# Reading the interface between a minibinder and HisH

The target is imidazole glycerol phosphate synthase subunit HisH from Caldanaerobacter subterraneus subsp. tengcongensis.

Target sequence: MIGIIDYGMGNLRSVEKALKYVGYDAKITSDAKEIKNFEALILPGVGAFPDAIRVLIKTGMAEEIKIHIEKGKPFLGICLGMQLLFEKSFEGGKTEGLKIFKGNVVGLPKGNKIPHVGWNSLTIKKDTPFLKGIKNGDYVYFVHSYYVNGNEKDFEYAVTEYGIEIPAVIIKDNVFSCQFHPEKSGETGLKILKNFGEMIKCL

Starting minibinder sequence: GVTLKDLLTKTVAEKLADILSELFGGKPPEEIIEAVKNLSPDEKAKLKQNLVIIMMFWLPDLEPEQVENASKDYNVVEIVAAIFKAHREHQ

All structures here, and all verdicts on whether a change helps, harms or preserves binding, are computed rather than measured.

## Helix 3 and its neighbours

What happens if the binder takes M to I at position 56, in helix 3, and P to K at position 60, in the following loop? Predicted binding is far weaker. Position 56 trades packing against target Y21 for a backbone hydrogen bond to target K17, and binder F57 loses its bond to target S14. The new lysine only grazes the target, near K17, where like charges may repel.

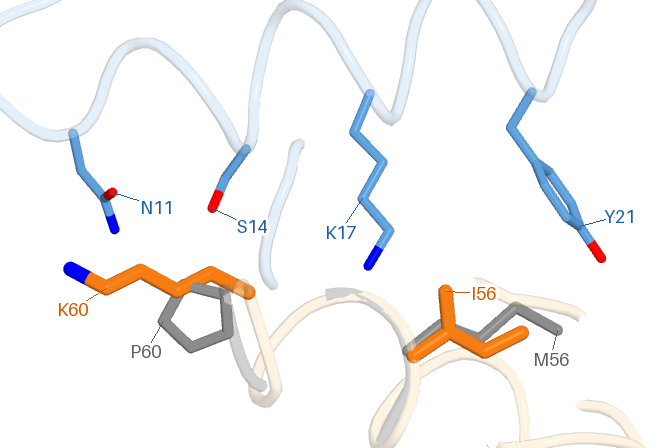
M to I at position 56 and P to K at position 60 near target N11, S14, K17 and Y21, with old side chains gray, new ones orange and target residues blue. Here and below, any dashes link polar atoms that lie close in one sampled model; a bond that most other predictions lack is treated as absent in the text.

How does the start respond to I to V at position 19, in helix 1, and I to L at position 54, in helix 3? This variant scores far below it. Both isoleucines lie against target W119, so their shape may matter, but the variant cannot be placed reliably enough to tell.

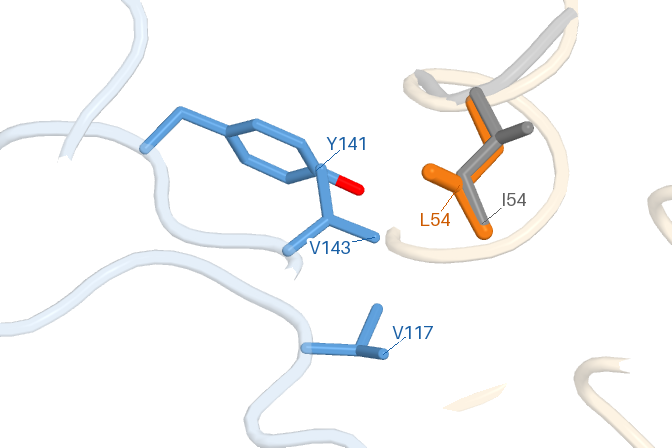
I to L at position 54, with the old binder laid onto the new pose near target V117, Y141 and V143.

What about I to F at position 19 with F to M at position 57, in helix 3? Predicted binding is stronger, making this the best design so far. Binder F19 puts an aromatic ring against target W119, while M57 leaves target K17, A18 and Y21 for the stretch from E183 to G186. Either change could account for the gain.

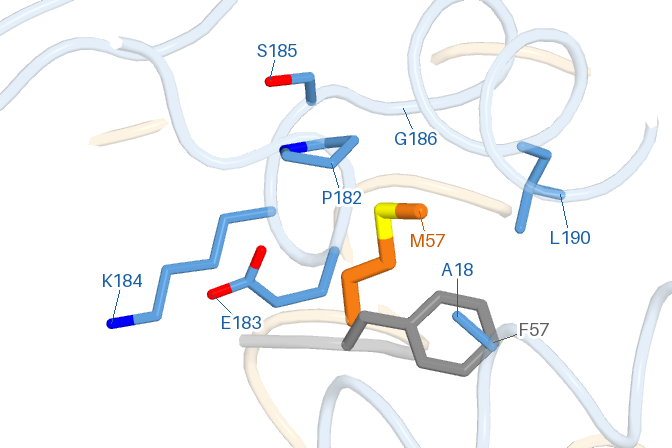
F to M at position 57, with target A18, P182 through G186, and L190.

Where do E to K at position 22, A to S at position 45 and M to G at position 57 lead? They are predicted to stabilize the complex, and all are carried forward. In helix 1, binder K22 and D18 both gain hydrogen bonds to the backbone of target W119. Binder G57 gives up side-chain packing but bonds through its backbone to target S14, and S45, in helix 3, has no lasting contact. The added bonds may outweigh the lost packing.

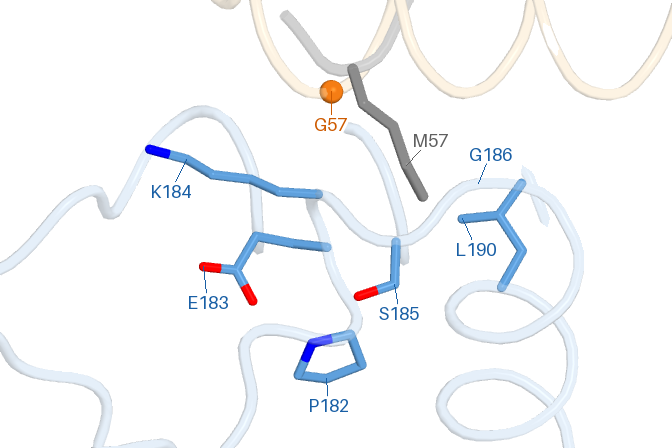
M to G at position 57, with target P182 through G186 and L190.

## Helix 1 and the loop after helix 3

How does helix 1 take F to L at position 19, K to W at position 22 and L to F at position 23? The result is expected to be a weaker binder. All three new side chains touch target Y139, but binder positions 18 and 22 lose their hydrogen bonds to target W119. Extra hydrophobic surface seems a poor substitute.

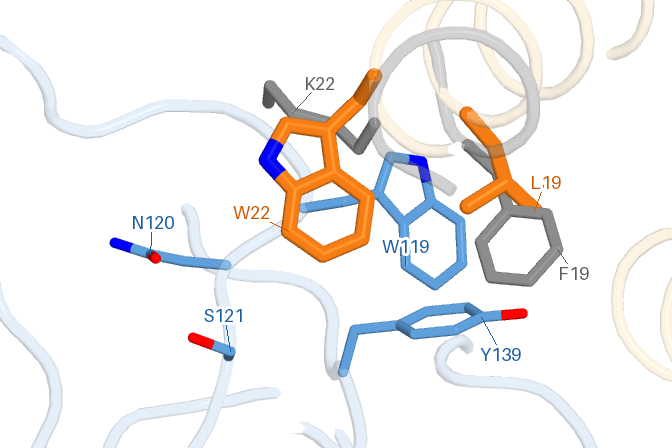
K to W at position 22 and F to L at position 19, beside target W119, N120, S121 and Y139.

In the loop, what comes of P to E at position 60 and L to I at position 62? Predicted binding is about the same, so neither is kept. Binder E60 adds hydrogen bonds to target S14 and a salt bridge to target K184, and I62 retains the backbone bond to target K17. Losses may offset this: binder D18 no longer bonds to target W119, nor binder E63 to target K17.

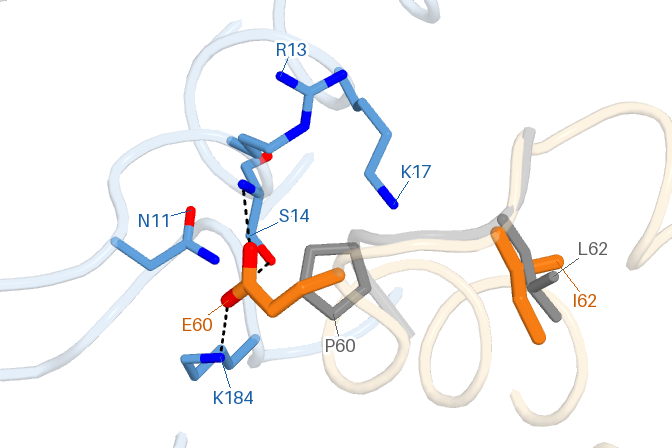
P to E at position 60 and L to I at position 62, among target N11, R13, S14, K17 and K184.

And if P to E at position 60 comes with F to Y at position 19 and I to N at position 53? This step scores below the best design so far. The glutamate again reaches target K184, but binder N53, in helix 3, loses contact with target E187 and sets a polar amide against the target's hydrophobic L190. That mismatch, or the new hydroxyl on binder Y19, may be the cost.

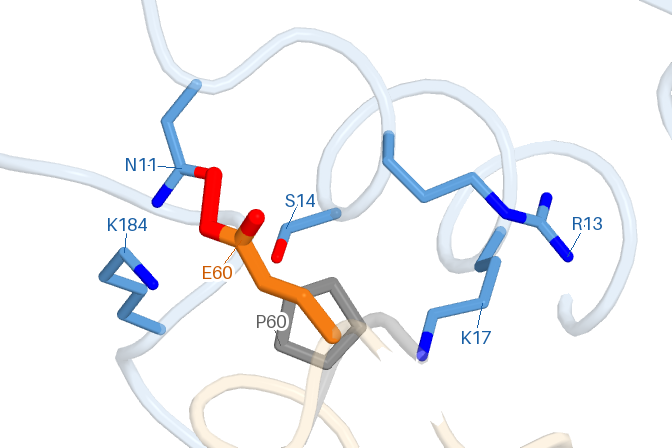
P to E at position 60, with target N11, R13, S14, K17 and K184.

What follows from K to V at position 15, P to E at position 60 and Y to H at position 74? Predicted binding is slightly stronger, and this becomes the best design so far. Binder V15, in helix 1, loses a hydrogen bond to target Y141 but now rests against both that ring and W119, a suitable setting for a nonpolar side chain. Binder E60 bonds to target N11, S14 and K184, while H74, in a loop, has no steady contact. No change earns the credit alone.

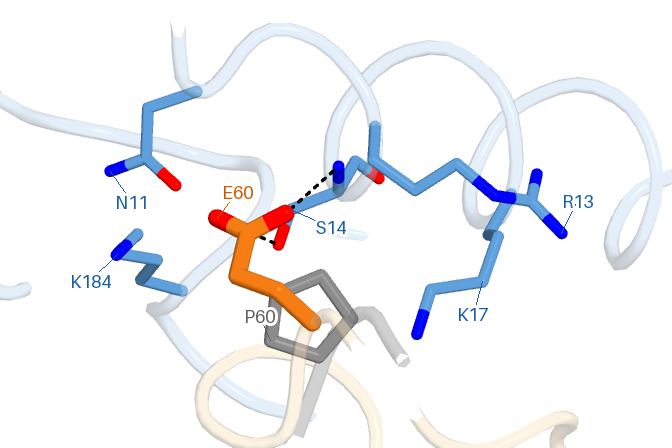
P to E at position 60, beside target N11, R13, S14, K17 and K184.

## From helix 2 to helix 4

What is the effect of Q to K at position 49, M to I at position 56 and Q to E at position 66? The variant scores about level and is set aside. Binder K49, in helix 3, gains a salt bridge to target E187, I56 still meets target Y21, and E66, in helix 4, makes no lasting contact. Binder E60 loses bonds to target S14 and K17, perhaps cancelling any gain.

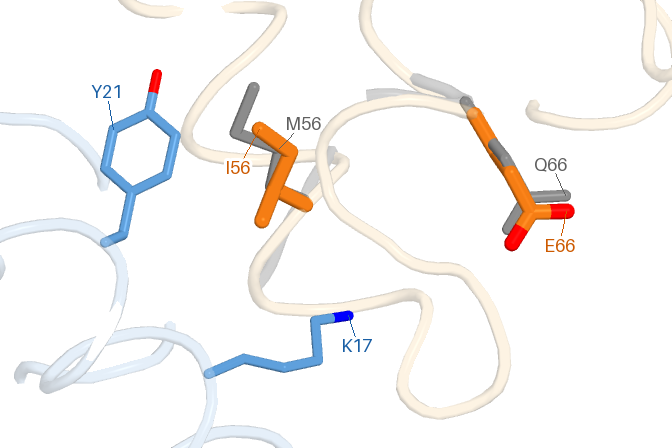
M to I at position 56 and Q to E at position 66, with target K17 and Y21.

How do W to F at position 58, E to P at position 60 and P to T at position 64 fare? Predicted binding hardly moves, and none is kept. Binder F58, in helix 3, loses a hydrogen bond but still lies against target Y141 and K184, while T64, in helix 4, stays on target Y21. Proline removes the glutamate's polar bonds, suggesting that they contribute little overall.

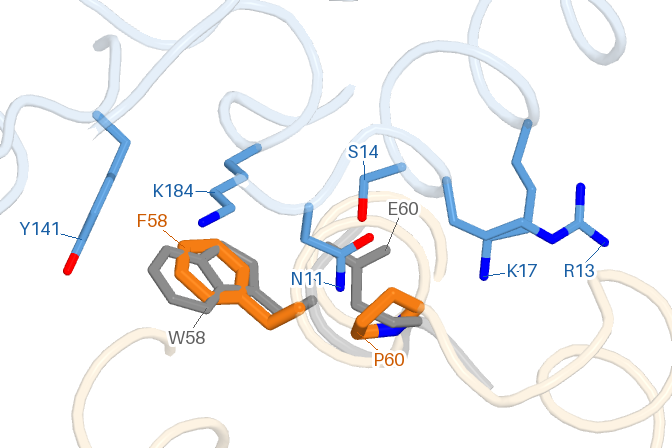
E to P at position 60 and W to F at position 58, with target N11, R13, S14, K17, Y141 and K184.

What do I to L at position 33, in helix 2, and D to E at position 42, in helix 3, do? They leave predicted binding essentially unchanged and are not adopted. Both are conservative changes at positions with no steady hold on the target, which probably explains the result.

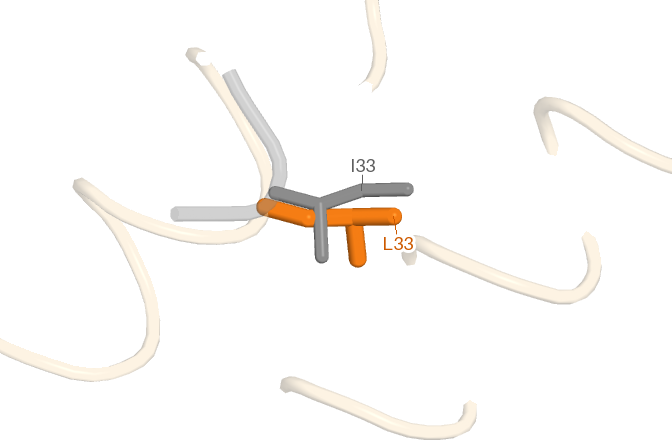
I to L at position 33, with no target residue near enough to draw.

What if M to I at position 56 is paired with W to F at position 58? The pair scores about level with the best design so far, which stays. Packing against target Y21, Y141 and K184 survives. Since I56 is tolerated again, the lysine at position 60 looks the likelier culprit in the first step, though the surrounding sequence differs.

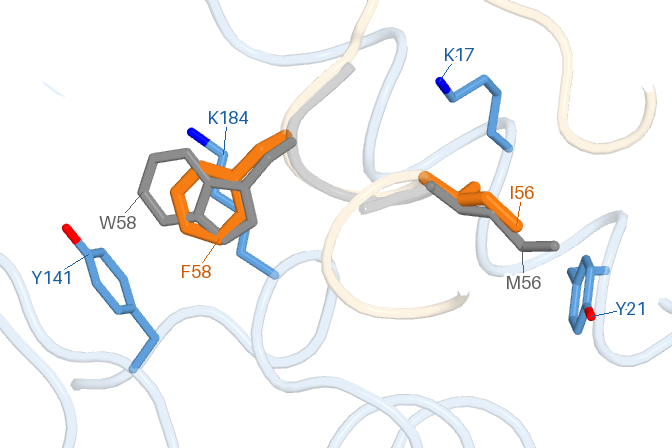
W to F at position 58 and M to I at position 56, with target K17, Y21, Y141 and K184.

## Around target W119, K184 and E187

How does the design handle F to A at position 19, K to Y at position 22 and E to D at position 60? These changes are predicted to destabilize the complex. Alanine offers target W119 less surface, and binder positions 18 and 22 lose their hydrogen bonds to it. The shorter aspartate also misses the salt bridge to target K184. Any of these losses could contribute.

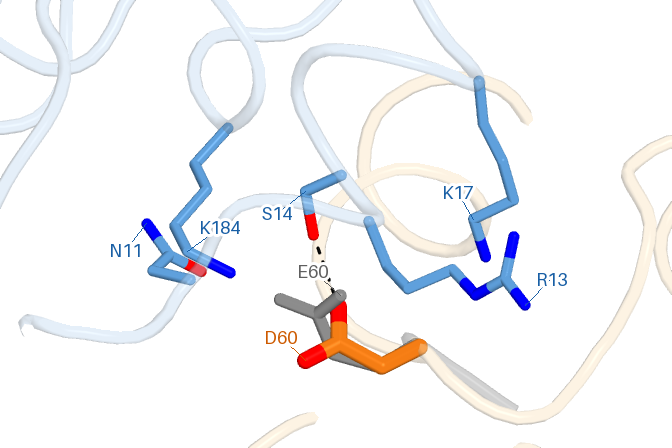
E to D at position 60, with target N11, R13, S14, K17 and K184.

What results from K to E at position 22, N to G at position 50 and I to L at position 54? Predicted binding is far weaker. Binder E22 loses the hydrogen bond to target W119, and G50 loses the one to the backbone of target E187. Glycine may also loosen helix 3. Binder L54 still contacts target W119, so its share is unclear.

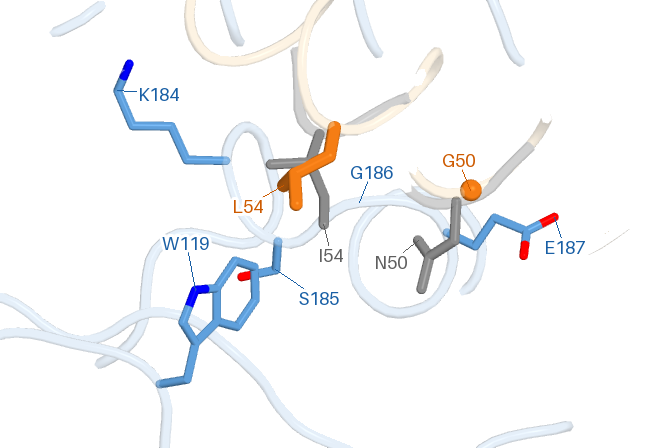
I to L at position 54 and N to G at position 50, with target W119 and K184 through E187.

What about W to F at position 58, E to Q at position 60 and E to D at position 63? The variant is expected to bind about equally well and is not kept. Binder F58 preserves the aromatic packing, and D63, in the loop, preserves the salt bridge to target R13. Neutral Q60 forms no salt bridge to target K184, again suggesting that this pairing is dispensable.

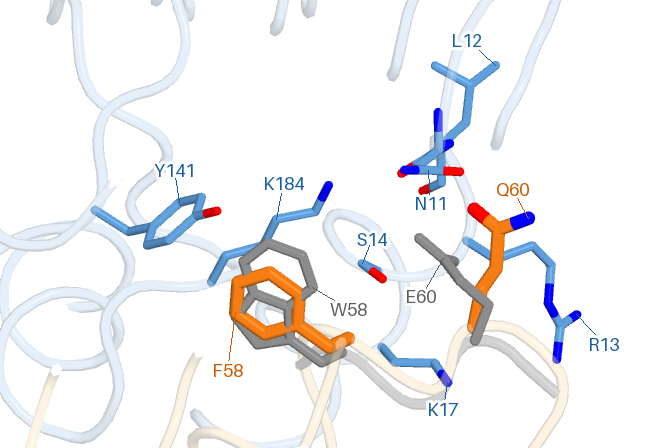
E to Q at position 60 and W to F at position 58, with target N11 through S14, K17, Y141 and K184.

Where do K to I at position 22, N to R at position 50 and L to D at position 59 leave the binder? It scores below the best design so far. Binder I22 touches target W119 and Y139 without hydrogen bonding to either, and R50 only brushes target E187. In the loop, D59 keeps the backbone bond to target K17, so the other two changes seem likelier causes.

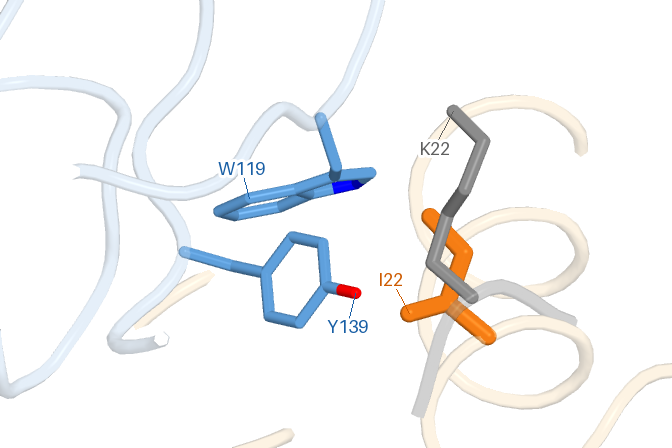
K to I at position 22, beside target W119 and Y139.

What happens with V to Y at position 15, K to R at position 46 and N to H at position 50? This is expected to be a far weaker binder. The local contacts do not explain it: binder Y15 bonds to target Y141, H50 retains the bond to target E187, and R46, in helix 3, has no steady contact. Binder D18 and E60 lose polar contacts, so the larger rings may disturb the wider fit.

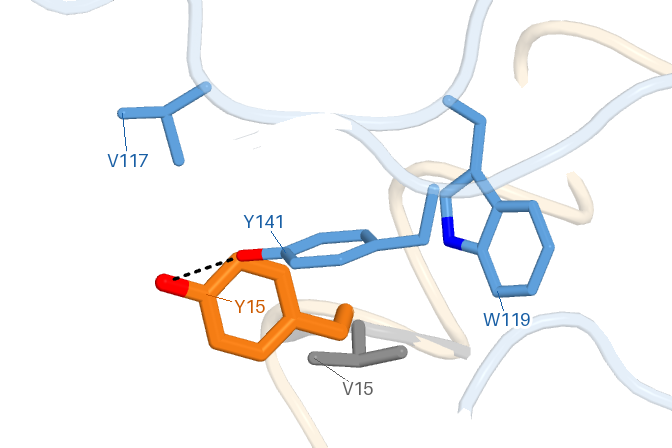
V to Y at position 15, beside target V117, W119 and Y141.

How do F to N at position 19, I to E at position 54 and E to L at position 60 turn out? They are predicted to destabilize the complex greatly. No reliable arrangement emerges, so the new contacts are unknown. Plausibly, polar and charged side chains are poor replacements for the hydrophobic pair on target W119, while leucine cannot make the glutamate's side-chain bonds.

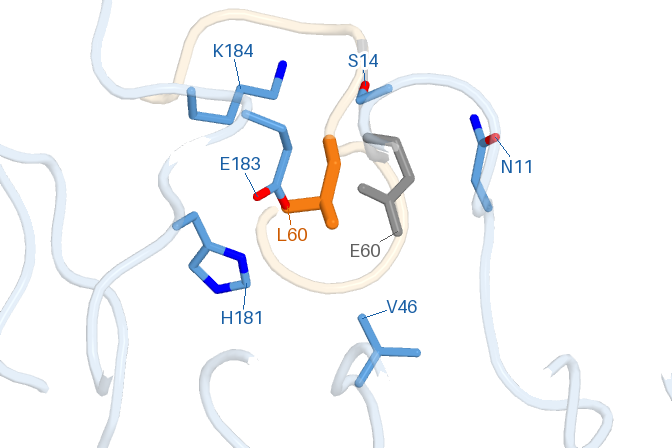
E to L at position 60, with the old binder laid onto the new pose near target N11, S14, V46, H181, E183 and K184.

## The whole interface

The best design overall comes from the eighth step. It scores far above the start, has a confidently predicted interface, and differs by carrying V15, F19, K22, S45, G57, E60 and H74.

Final sequence: GVTLKDLLTKTVAEVLADFLSKLFGGKPPEEIIEAVKNLSPDEKSKLKQNLVIIMMGWLEDLEPEQVENASKDHNVVEIVAAIFKAHREHQ

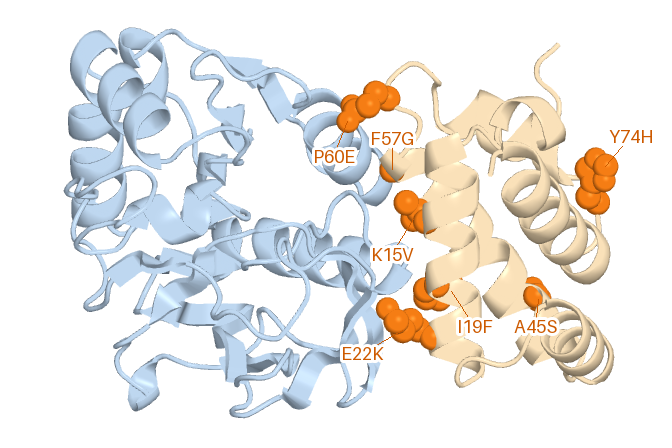
The whole final complex, with the target pale blue, the binder pale orange and side chains that differ from the start as orange spheres.

The predictions favor a binder that covers target W119 with hydrophobic side chains: a compact valine at position 15, phenylalanine at 19 and isoleucine at 54. Alongside them, binder D18 and K22 hydrogen bond to that tryptophan's backbone. In helix 3, they favor N50 bonding to the backbone of target E187, a nonpolar I53 against target L190, and an aromatic ring, W or F, at position 58 against target Y141 and K184. Position 56 accepts M or I beside target Y21, and glycine suffices at 57.

The binder's loop appears more forgiving, perhaps because it holds target K17 through its backbone. Position 60 accepts E, Q or P, and either acid at 63 pairs with target R13.

Because the changes come in groups, the warnings are inferences. The predictions argue against small or polar residues at binder position 19, a bulky ring at 15, lysine at 60, and replacing K22, N50, I53 or I54.